# Interface mutations in a nanobody against a helix-turn-helix regulator

A leucine on a β-strand of the target, a helix-turn-helix transcriptional regulator from Microbacteriaceae, offers a hydrophobic foothold beside an acidic loop. The binder modelled against this site is a 113-residue nanobody (VHH).

Target sequence: MMNQTSTKGHMMDDLLTIDEVCATFGFNRQRLAKMRWLGGDATPPFLKLSRTDIRYARADVLAWLDSRRMTSTVAAA

Starting binder: QVQLQESGGGLVQAGGSLRLSCAASGNIFSINTMGWYRQAPGKEREFVAAILRSGSTYYADSVKGRFTISRDNAKNTVYLQMNSLKPEDTAVYYCASNGFKYWGQGTQVTVSS

Folding the sequences together gives this model.
């Protein structure tokens, strides 16, 4: 059963590519990469499916964005 | 900082089952995504399964239908139930959090024919 191709209707569980996260949430691709390099609370949680395949869950990105609003602006270095 | 400790590996006959556990400690509030990766001798480490904060699960095609990942948030523990094991599943299995940021030490799984 190919569950990954059938997750289209489960927006909260969708895995997004880096480009999809950028398009959906307005991130700059290079900034997002720096955030992943910093790690911890500096980045939305992400999955590394392979050396070259990084995905984000929509729900985790939304939750991360909400947590940043509650803690006000985080200064970028 | 997060520490991950795997357990449950061992030697098993083909067709058998094992259950791996990964206990997380330390700053567990930074843990959002947990997963299992494996590395066979002479091969690159490869993705096996992940469980997201939402509870959604993802599996490599080679283990779908045979492996099940789950988590117990009260115990800060993630499990990998491995059924219908094949010799090709022989590897060191690593628990990881937040992609590759936090890793366990690995647990050996050996499936004999």
């Amino acid at each position: 059963m190919m569950n990954q191709t059938s997750t289209k209707g489960h927006m909260m569980d969708d895995l997004l590519t880096i480009d999809e996260v950028c398009a959906t949430f307005g991130f700059n691709r290079q900034r997002l990469a720096k955030m992943r390099w910093l790690g911890g609370d500096a980045t939305p949680p992400f999955l590394k499916l392979s050396r070259t395949d990084i995905r984000y869950a929509r729900a985790d990105v939304l939750a991360w964005l909400d947590s940043r609003r509650m803690t006000s602006t985080v200064a970028a270095a | 900082q997060v520490q991950l400790q795997e357990s449950g590996g061992g030697l098993v006959q083909a067709g058998g089952s094992l259950r791996l556990s990964c206990a997380a400690s330390g700053n567990i509030f930074s843990i959002n995504t947990m997963g299992w990766y494996r590395q066979a001798p002479g091969k690159e480490r490869e993705f096996v399964a992940a469980i997201l904060r939402s509870g959604s699960t993802y599996y490599a095609d080679s283990v779908k239908g045979r492996f099940t990942i789950s988590r117990d948030n009260a115990k800060n523990t993630v499990y990998l139930q491995m059924n219908s094991l094949k010799p090709e599943d022989t590897a060191v299995y690593y628990c990881a959090s937040n992609g590759f940021k936090y890793w366990g030490q690995g647990t050996q799984v050996t499936v004999s024919s």

All structures and changes in binding described here come from computation, and none has been checked by experiment. Numbering is sequential along each chain and follows no antibody scheme.

Initially, binder Thr33, Ala50 and Leu52 gather around that leucine, target Leu47, while binder Ser54 and Ser56 hydrogen-bond to target Asp13. From the binder's framework, Phe47 rests against target Leu49 and Glu44 pairs with target Arg51. Each mutant is built on, and compared with, the best design so far, called the template.

## Ser56→Asn

Binder Ser56, in CDR2, lies against target Asp13 and hydrogen-bonds to it. In the model, Ser56→Asn renders the binder no more or less sticky toward the target, and the template stays.

Asn56 only grazes target Asp13 and Asp14. Elsewhere, binder Asn32 gains a hydrogen bond to target Asp60, and binder Lys101 a salt bridge to target Asp41, perhaps offsetting the loss.

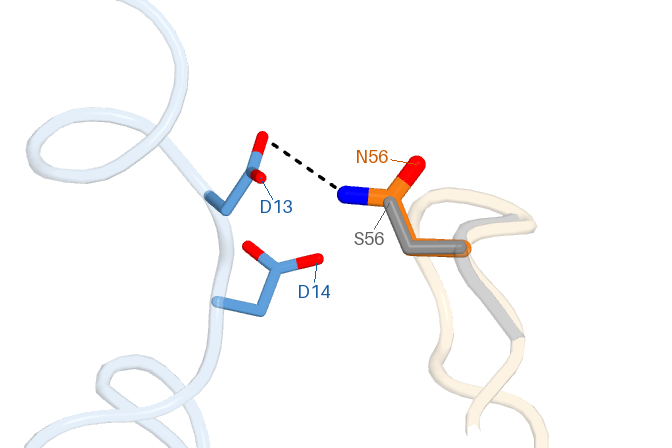
Ser56→Asn near target Asp13 and Asp14, with the old binder laid onto the new pose (old side chain gray, new one orange, target residues blue). Throughout, dashed lines are the polar contacts of just the one model drawn; the text goes by what most predictions agree on, which may be fewer bonds.

## Thr57→Asp

Binder Thr57, in CDR2, has no lasting contact with the target. With Thr57→Asp, the binder is predicted to hold the target about as firmly, and the mutation is not kept.

Asp57 also stays clear of the target. The pose shifts and polar contacts form elsewhere, without evident benefit.

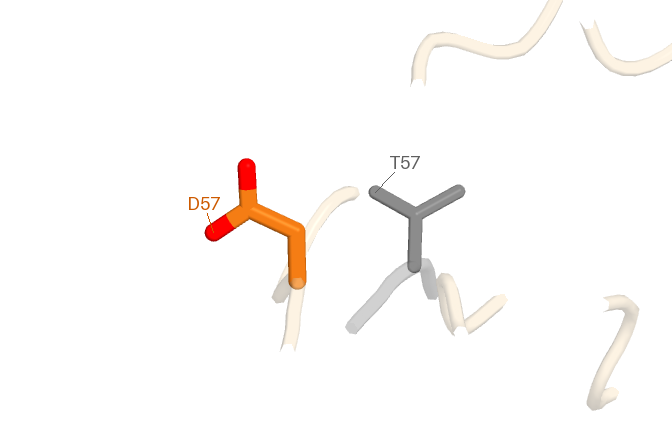
Thr57→Asp, with no target residue near enough to draw.

## Leu52→Tyr

Binder Leu52, in CDR2, contacts target Leu47 and Ala57. When Leu52→Tyr is introduced into the template, predicted binding declines, so leucine stays.

The mutant has no reliable pose. A rigid phenol ring may be too bulky for the space that leucine fills.

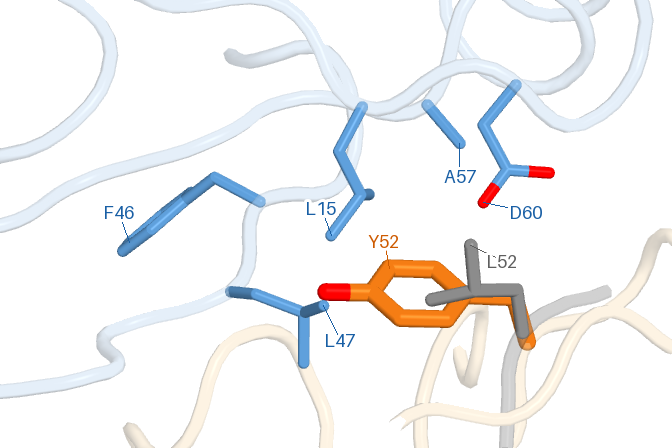
Leu52→Tyr laid onto the template's pose, with target Leu15, Phe46, Leu47, Ala57 and Asp60.

## Ser54→Val and Ser56→Lys

Both binder serines hydrogen-bond to target Asp13 from CDR2. Replacing them with valine and lysine yields a far tighter predicted binder, which becomes the template.

The pose shifts, setting Val54 against target Asp13 and Lys56 against target Asp14. Binder Asn32 now hydrogen-bonds to target Asp13 and Asp60. A positive charge plausibly suits this acidic loop, although Lys56 forms no salt bridge and neither mutation can be credited alone.

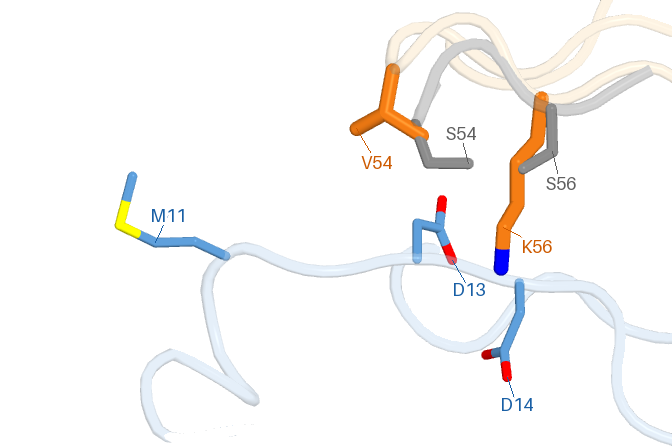
Ser54→Val and Ser56→Lys near target Met11, Asp13 and Asp14, with the old binder laid onto the new pose.

## Val54→Asn and Tyr58→Leu

Binder Val54 touches target Asp13, while Tyr58, also in CDR2, lies against target Leu15 and hydrogen-bonds to its backbone. Against the template, the computed outcome is strongly negative for binding, and the pair is dropped.

No dependable pose emerges. Leucine lacks tyrosine's ring and hydroxyl, and asparagine makes position 54 polar; either change could contribute.

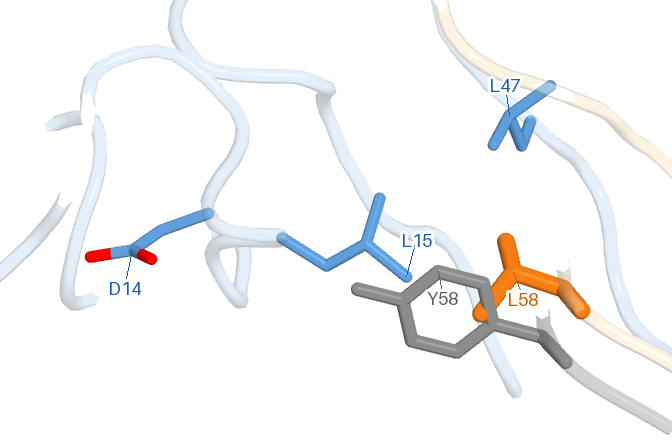
Tyr58→Leu, with target Asp14, Leu15 and Leu47.

## Lys101→Thr

In the template, binder Lys101 of CDR3 forms a salt bridge with target Asp41. Lys101→Thr renders the modelled binder far less sticky toward the target and is discarded.

Thr101 merely brushes target Pro45. Other contacts rearrange around target Asp60, and binder Asn32 loses its hydrogen bond to target Asp13. The likeliest cost is the salt bridge, which a short, neutral side chain cannot make.

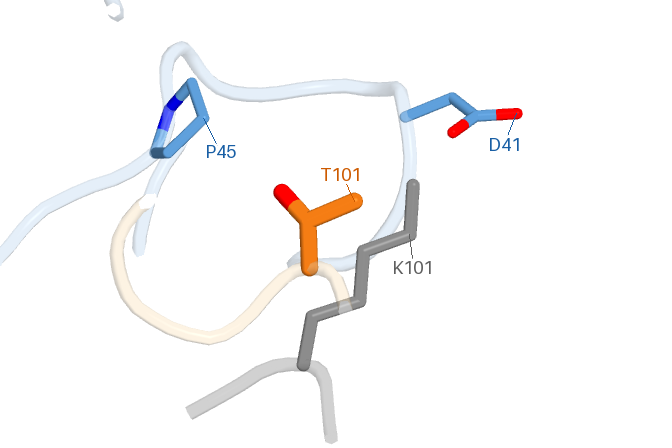
Lys101→Thr, with target Asp41 and Pro45.

## Ala50→Thr and Leu52→Ile

In the binder's CDR2, Ala50 lightly touches target Leu47, and Leu52 now meets target Asp13 and Asp14. With both mutations, the binder is expected to hold the target far less firmly, so the template stands.

The mutant cannot be placed with confidence. Both new side chains are β-branched and may crowd the interface near the backbone, but their effects are not separated.

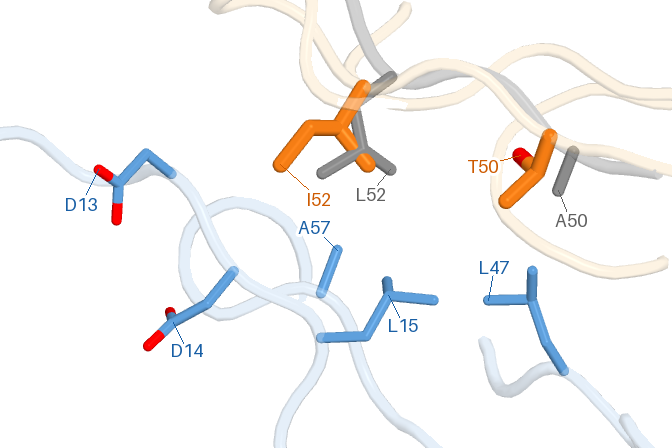
Ala50→Thr and Leu52→Ile, with target Asp13, Asp14, Leu15, Leu47 and Ala57.

## Leu52→Asn and Phe100→Arg

Binder Leu52 sits against the target's acidic loop, and Phe100, in CDR3, against target Phe46 and Lys48. When both mutations enter the template, predicted binding declines sharply, and neither is retained.

The pose is uncertain. Two hydrophobic side chains give way to polar ones, which are probably costlier to bury.

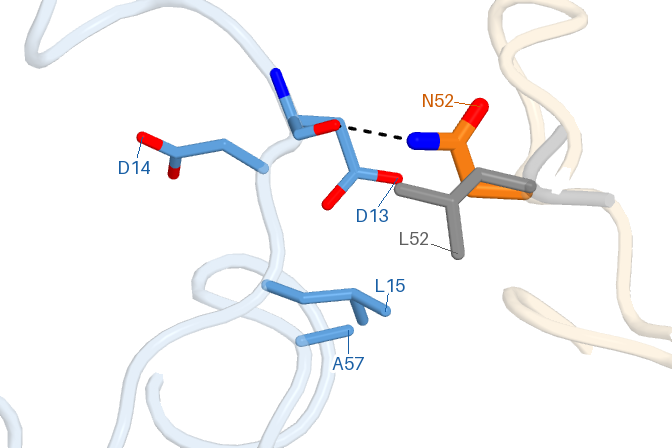
Leu52→Asn, with target Asp13, Asp14, Leu15 and Ala57.

## Lys101→Arg

Binder Lys101 pairs with target Asp41. Lys101→Arg yields a tighter predicted binder and is carried forward in the template.

Arg101 keeps the salt bridge and adds contact with target Gly40. Its broad guanidinium group probably covers more of this loop while supplying the charge that threonine lacks.

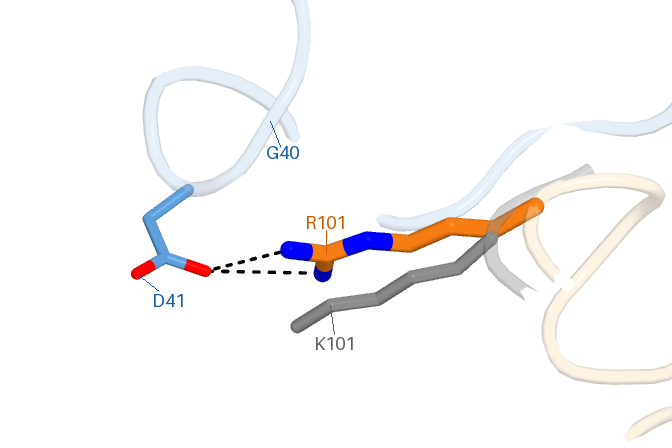
Lys101→Arg, with target Gly40 and Asp41.

## Asn32→Leu and Tyr58→Asp

Binder Asn32, in CDR1, hydrogen-bonds to target Asp13 and Asp60, and binder Tyr58 to the backbone of target Leu15. The computed effect of the pair on binding is strongly negative, leaving the template unchanged.

The model finds no trustworthy pose. Leucine cannot replace the amide's hydrogen bonds, and aspartate brings negative charge toward an acidic loop, so both are plausible causes.

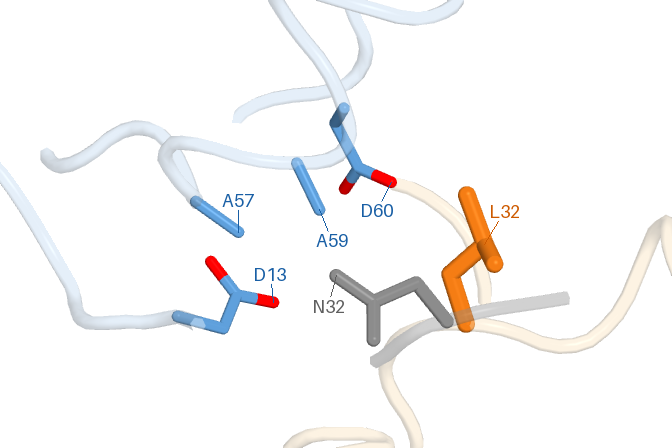
Asn32→Leu laid onto the template's pose, with target Asp13, Ala57, Ala59 and Asp60.

## Asn32→Gln and Phe100→Arg

Binder Asn32 bridges target Asp13 and Asp60, while binder Phe100 lies along target Phe46, Leu47 and Lys48. These mutations render the binder far less sticky in the prediction and are set aside.

Gln32 touches target Asp60 but makes neither hydrogen bond. Arg100 gains a backbone hydrogen bond to target Phe46 but loses contact with target Leu47. An overlong amide, or positive charge beside target Lys48, may outweigh new contacts from binder Thr33 and Ala50.

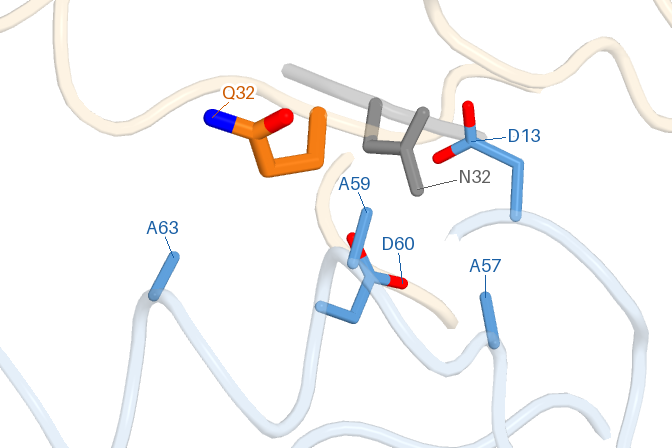
Asn32→Gln, with target Asp13, Ala57, Ala59, Asp60 and Ala63.

## Tyr58→Arg and Phe100→Val

Binder Tyr58 engages target Leu15, and binder Phe100 spans target Phe46 to Lys48. With both mutations, the binder is predicted to hold the target about as firmly, and the template stays.

Arg58 contacts target Leu15 and Leu49 but approaches the like charge of target Arg55. Val100 touches target Phe46 and Leu47, with a backbone hydrogen bond to the former. Binder Asn32 loses its bond to target Asp13. Gains and losses may cancel.

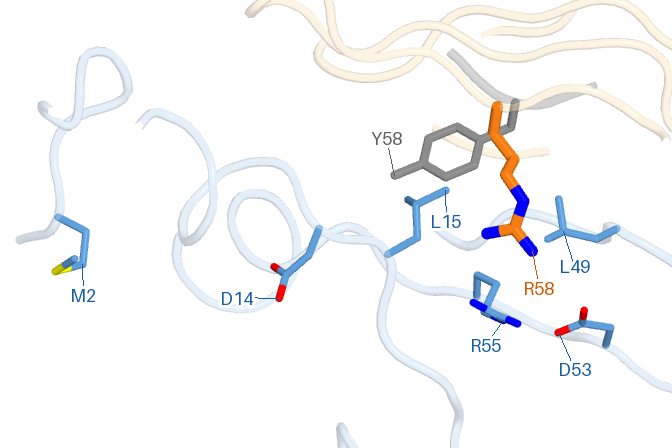
Tyr58→Arg, with target Met2, Asp14, Leu15, Leu49, Asp53 and Arg55.

## Asn32→Lys and Tyr58→Val

Binder Asn32 hydrogen-bonds to target Asp13 and Asp60, and binder Tyr58 rests on target Leu15. When lysine and valine are introduced, modelled binding falls steeply, and the mutant is dropped.

No pose is well defined. Lysine might seem suited to two aspartates, but it may be too long here, or the loss of tyrosine may dominate.

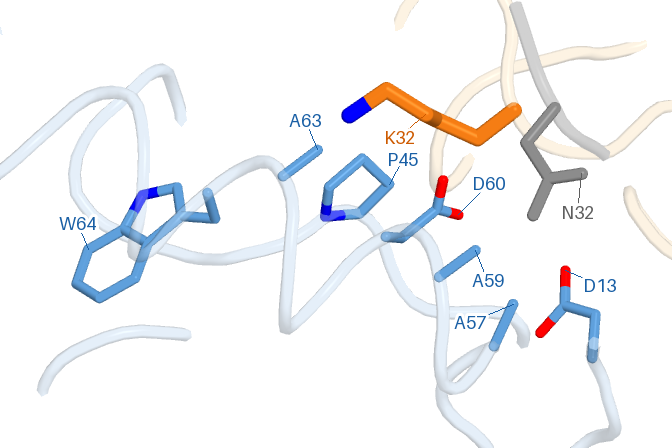
Asn32→Lys laid onto the template's pose, with target Asp13, Pro45, Ala57, Ala59, Asp60, Ala63 and Trp64.

## Thr33→Ser and Asn98→Ser

Binder Thr33, in CDR1, touches target Leu47, and Asn98, in CDR3, touches target Pro45. Shortening both to serine yields a far looser predicted binder, which is not kept.

Ser33 trades its contact for a hydrogen bond to target Asp60, while Ser98 still meets target Pro45. Threonine's methyl group may matter for covering target Leu47, though the pair does not isolate it.

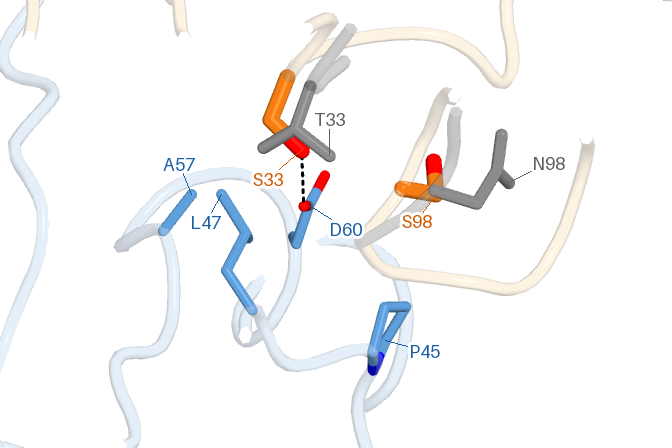
Thr33→Ser and Asn98→Ser, with target Pro45, Leu47, Ala57 and Asp60.

## Leu52→His

Binder Leu52 nestles against target Asp13, Asp14 and Leu15. Relative to the template, Leu52→His is computed to be strongly negative for binding, so leucine remains.

There is no reliable pose to inspect. As with tyrosine, a flat ring with polar atoms may fit this space poorly.

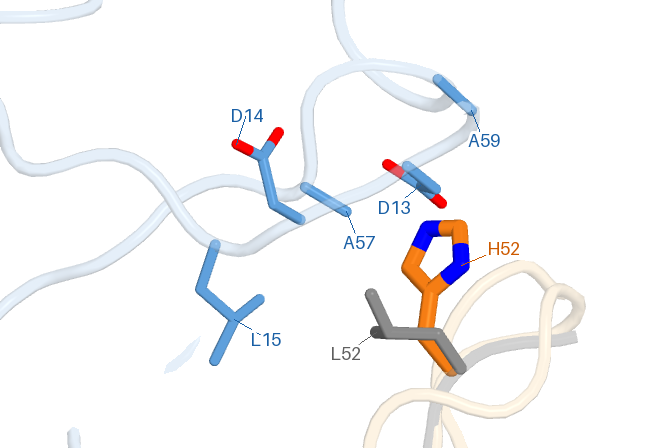
Leu52→His laid onto the template's pose, with target Asp13, Asp14, Leu15, Ala57 and Ala59.

## Phe100→Met

Binder Phe100 lies along target Phe46, Leu47 and Lys48. Phe100→Met renders the modelled binder stickier toward the target, and this mutant becomes the template.

Met100 keeps those contacts and adds a backbone-to-backbone hydrogen bond with target Phe46. The valine mutant and one arginine mutant also make that bond without improving, albeit alongside other mutations. Flexible, uncharged methionine may allow the bond while preserving contact along the whole stretch.

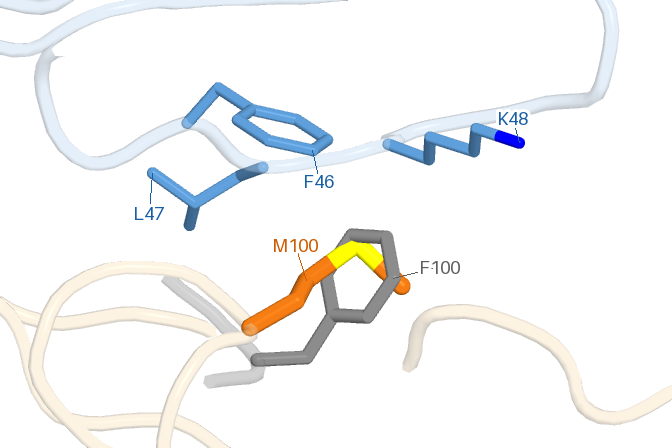
Phe100→Met, with target Phe46, Leu47 and Lys48.

## Ser54→Val, Ser56→Lys, Phe100→Met and Lys101→Arg together

The best design overall carries these four mutations. It is predicted to bind far better than the starting nanobody, through a confidently modelled interface.

Final binder: QVQLQESGGGLVQAGGSLRLSCAASGNIFSINTMGWYRQAPGKEREFVAAILRVGKTYYADSVKGRFTISRDNAKNTVYLQMNSLKPEDTAVYYCASNGMRYWGQGTQVTVSS

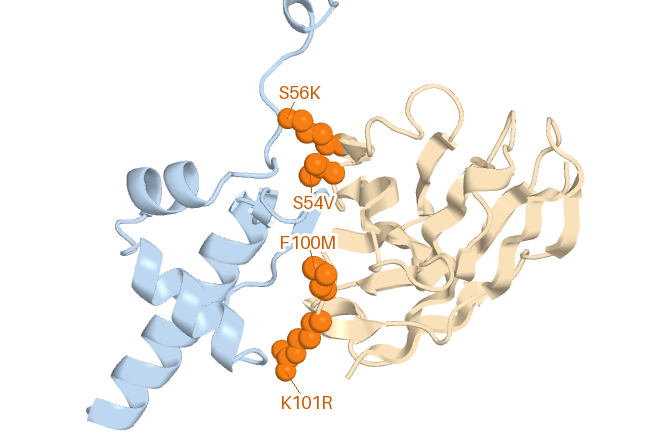
The final complex, with the target pale blue, the binder pale orange and side chains that differ from the start as orange spheres.

## What the target asks of a binder

Against the target's acidic residues, the predictions favor binder Asn32 bridging target Asp13 and Asp60, the Val54 and Lys56 pair beside target Asp13 and Asp14, and a positive residue at binder position 101, preferably arginine, for target Asp41.

Along the target's strand, they favor flexible, hydrophobic methionine at binder position 100, with Thr33 retained against target Leu47. Binder Leu52 and Tyr58 cover target Leu15. Framework Glu44 and Phe47 keep their contacts but are untested.

The clearest things to avoid in the binder are tyrosine or histidine at 52 and a short, neutral residue at 101. Every mutant that replaces Leu52 or Asn32 has weaker predicted binding, as do those with smaller residues at 33 or 58, although the evidence at 32, 33 and 58 comes only from paired mutations.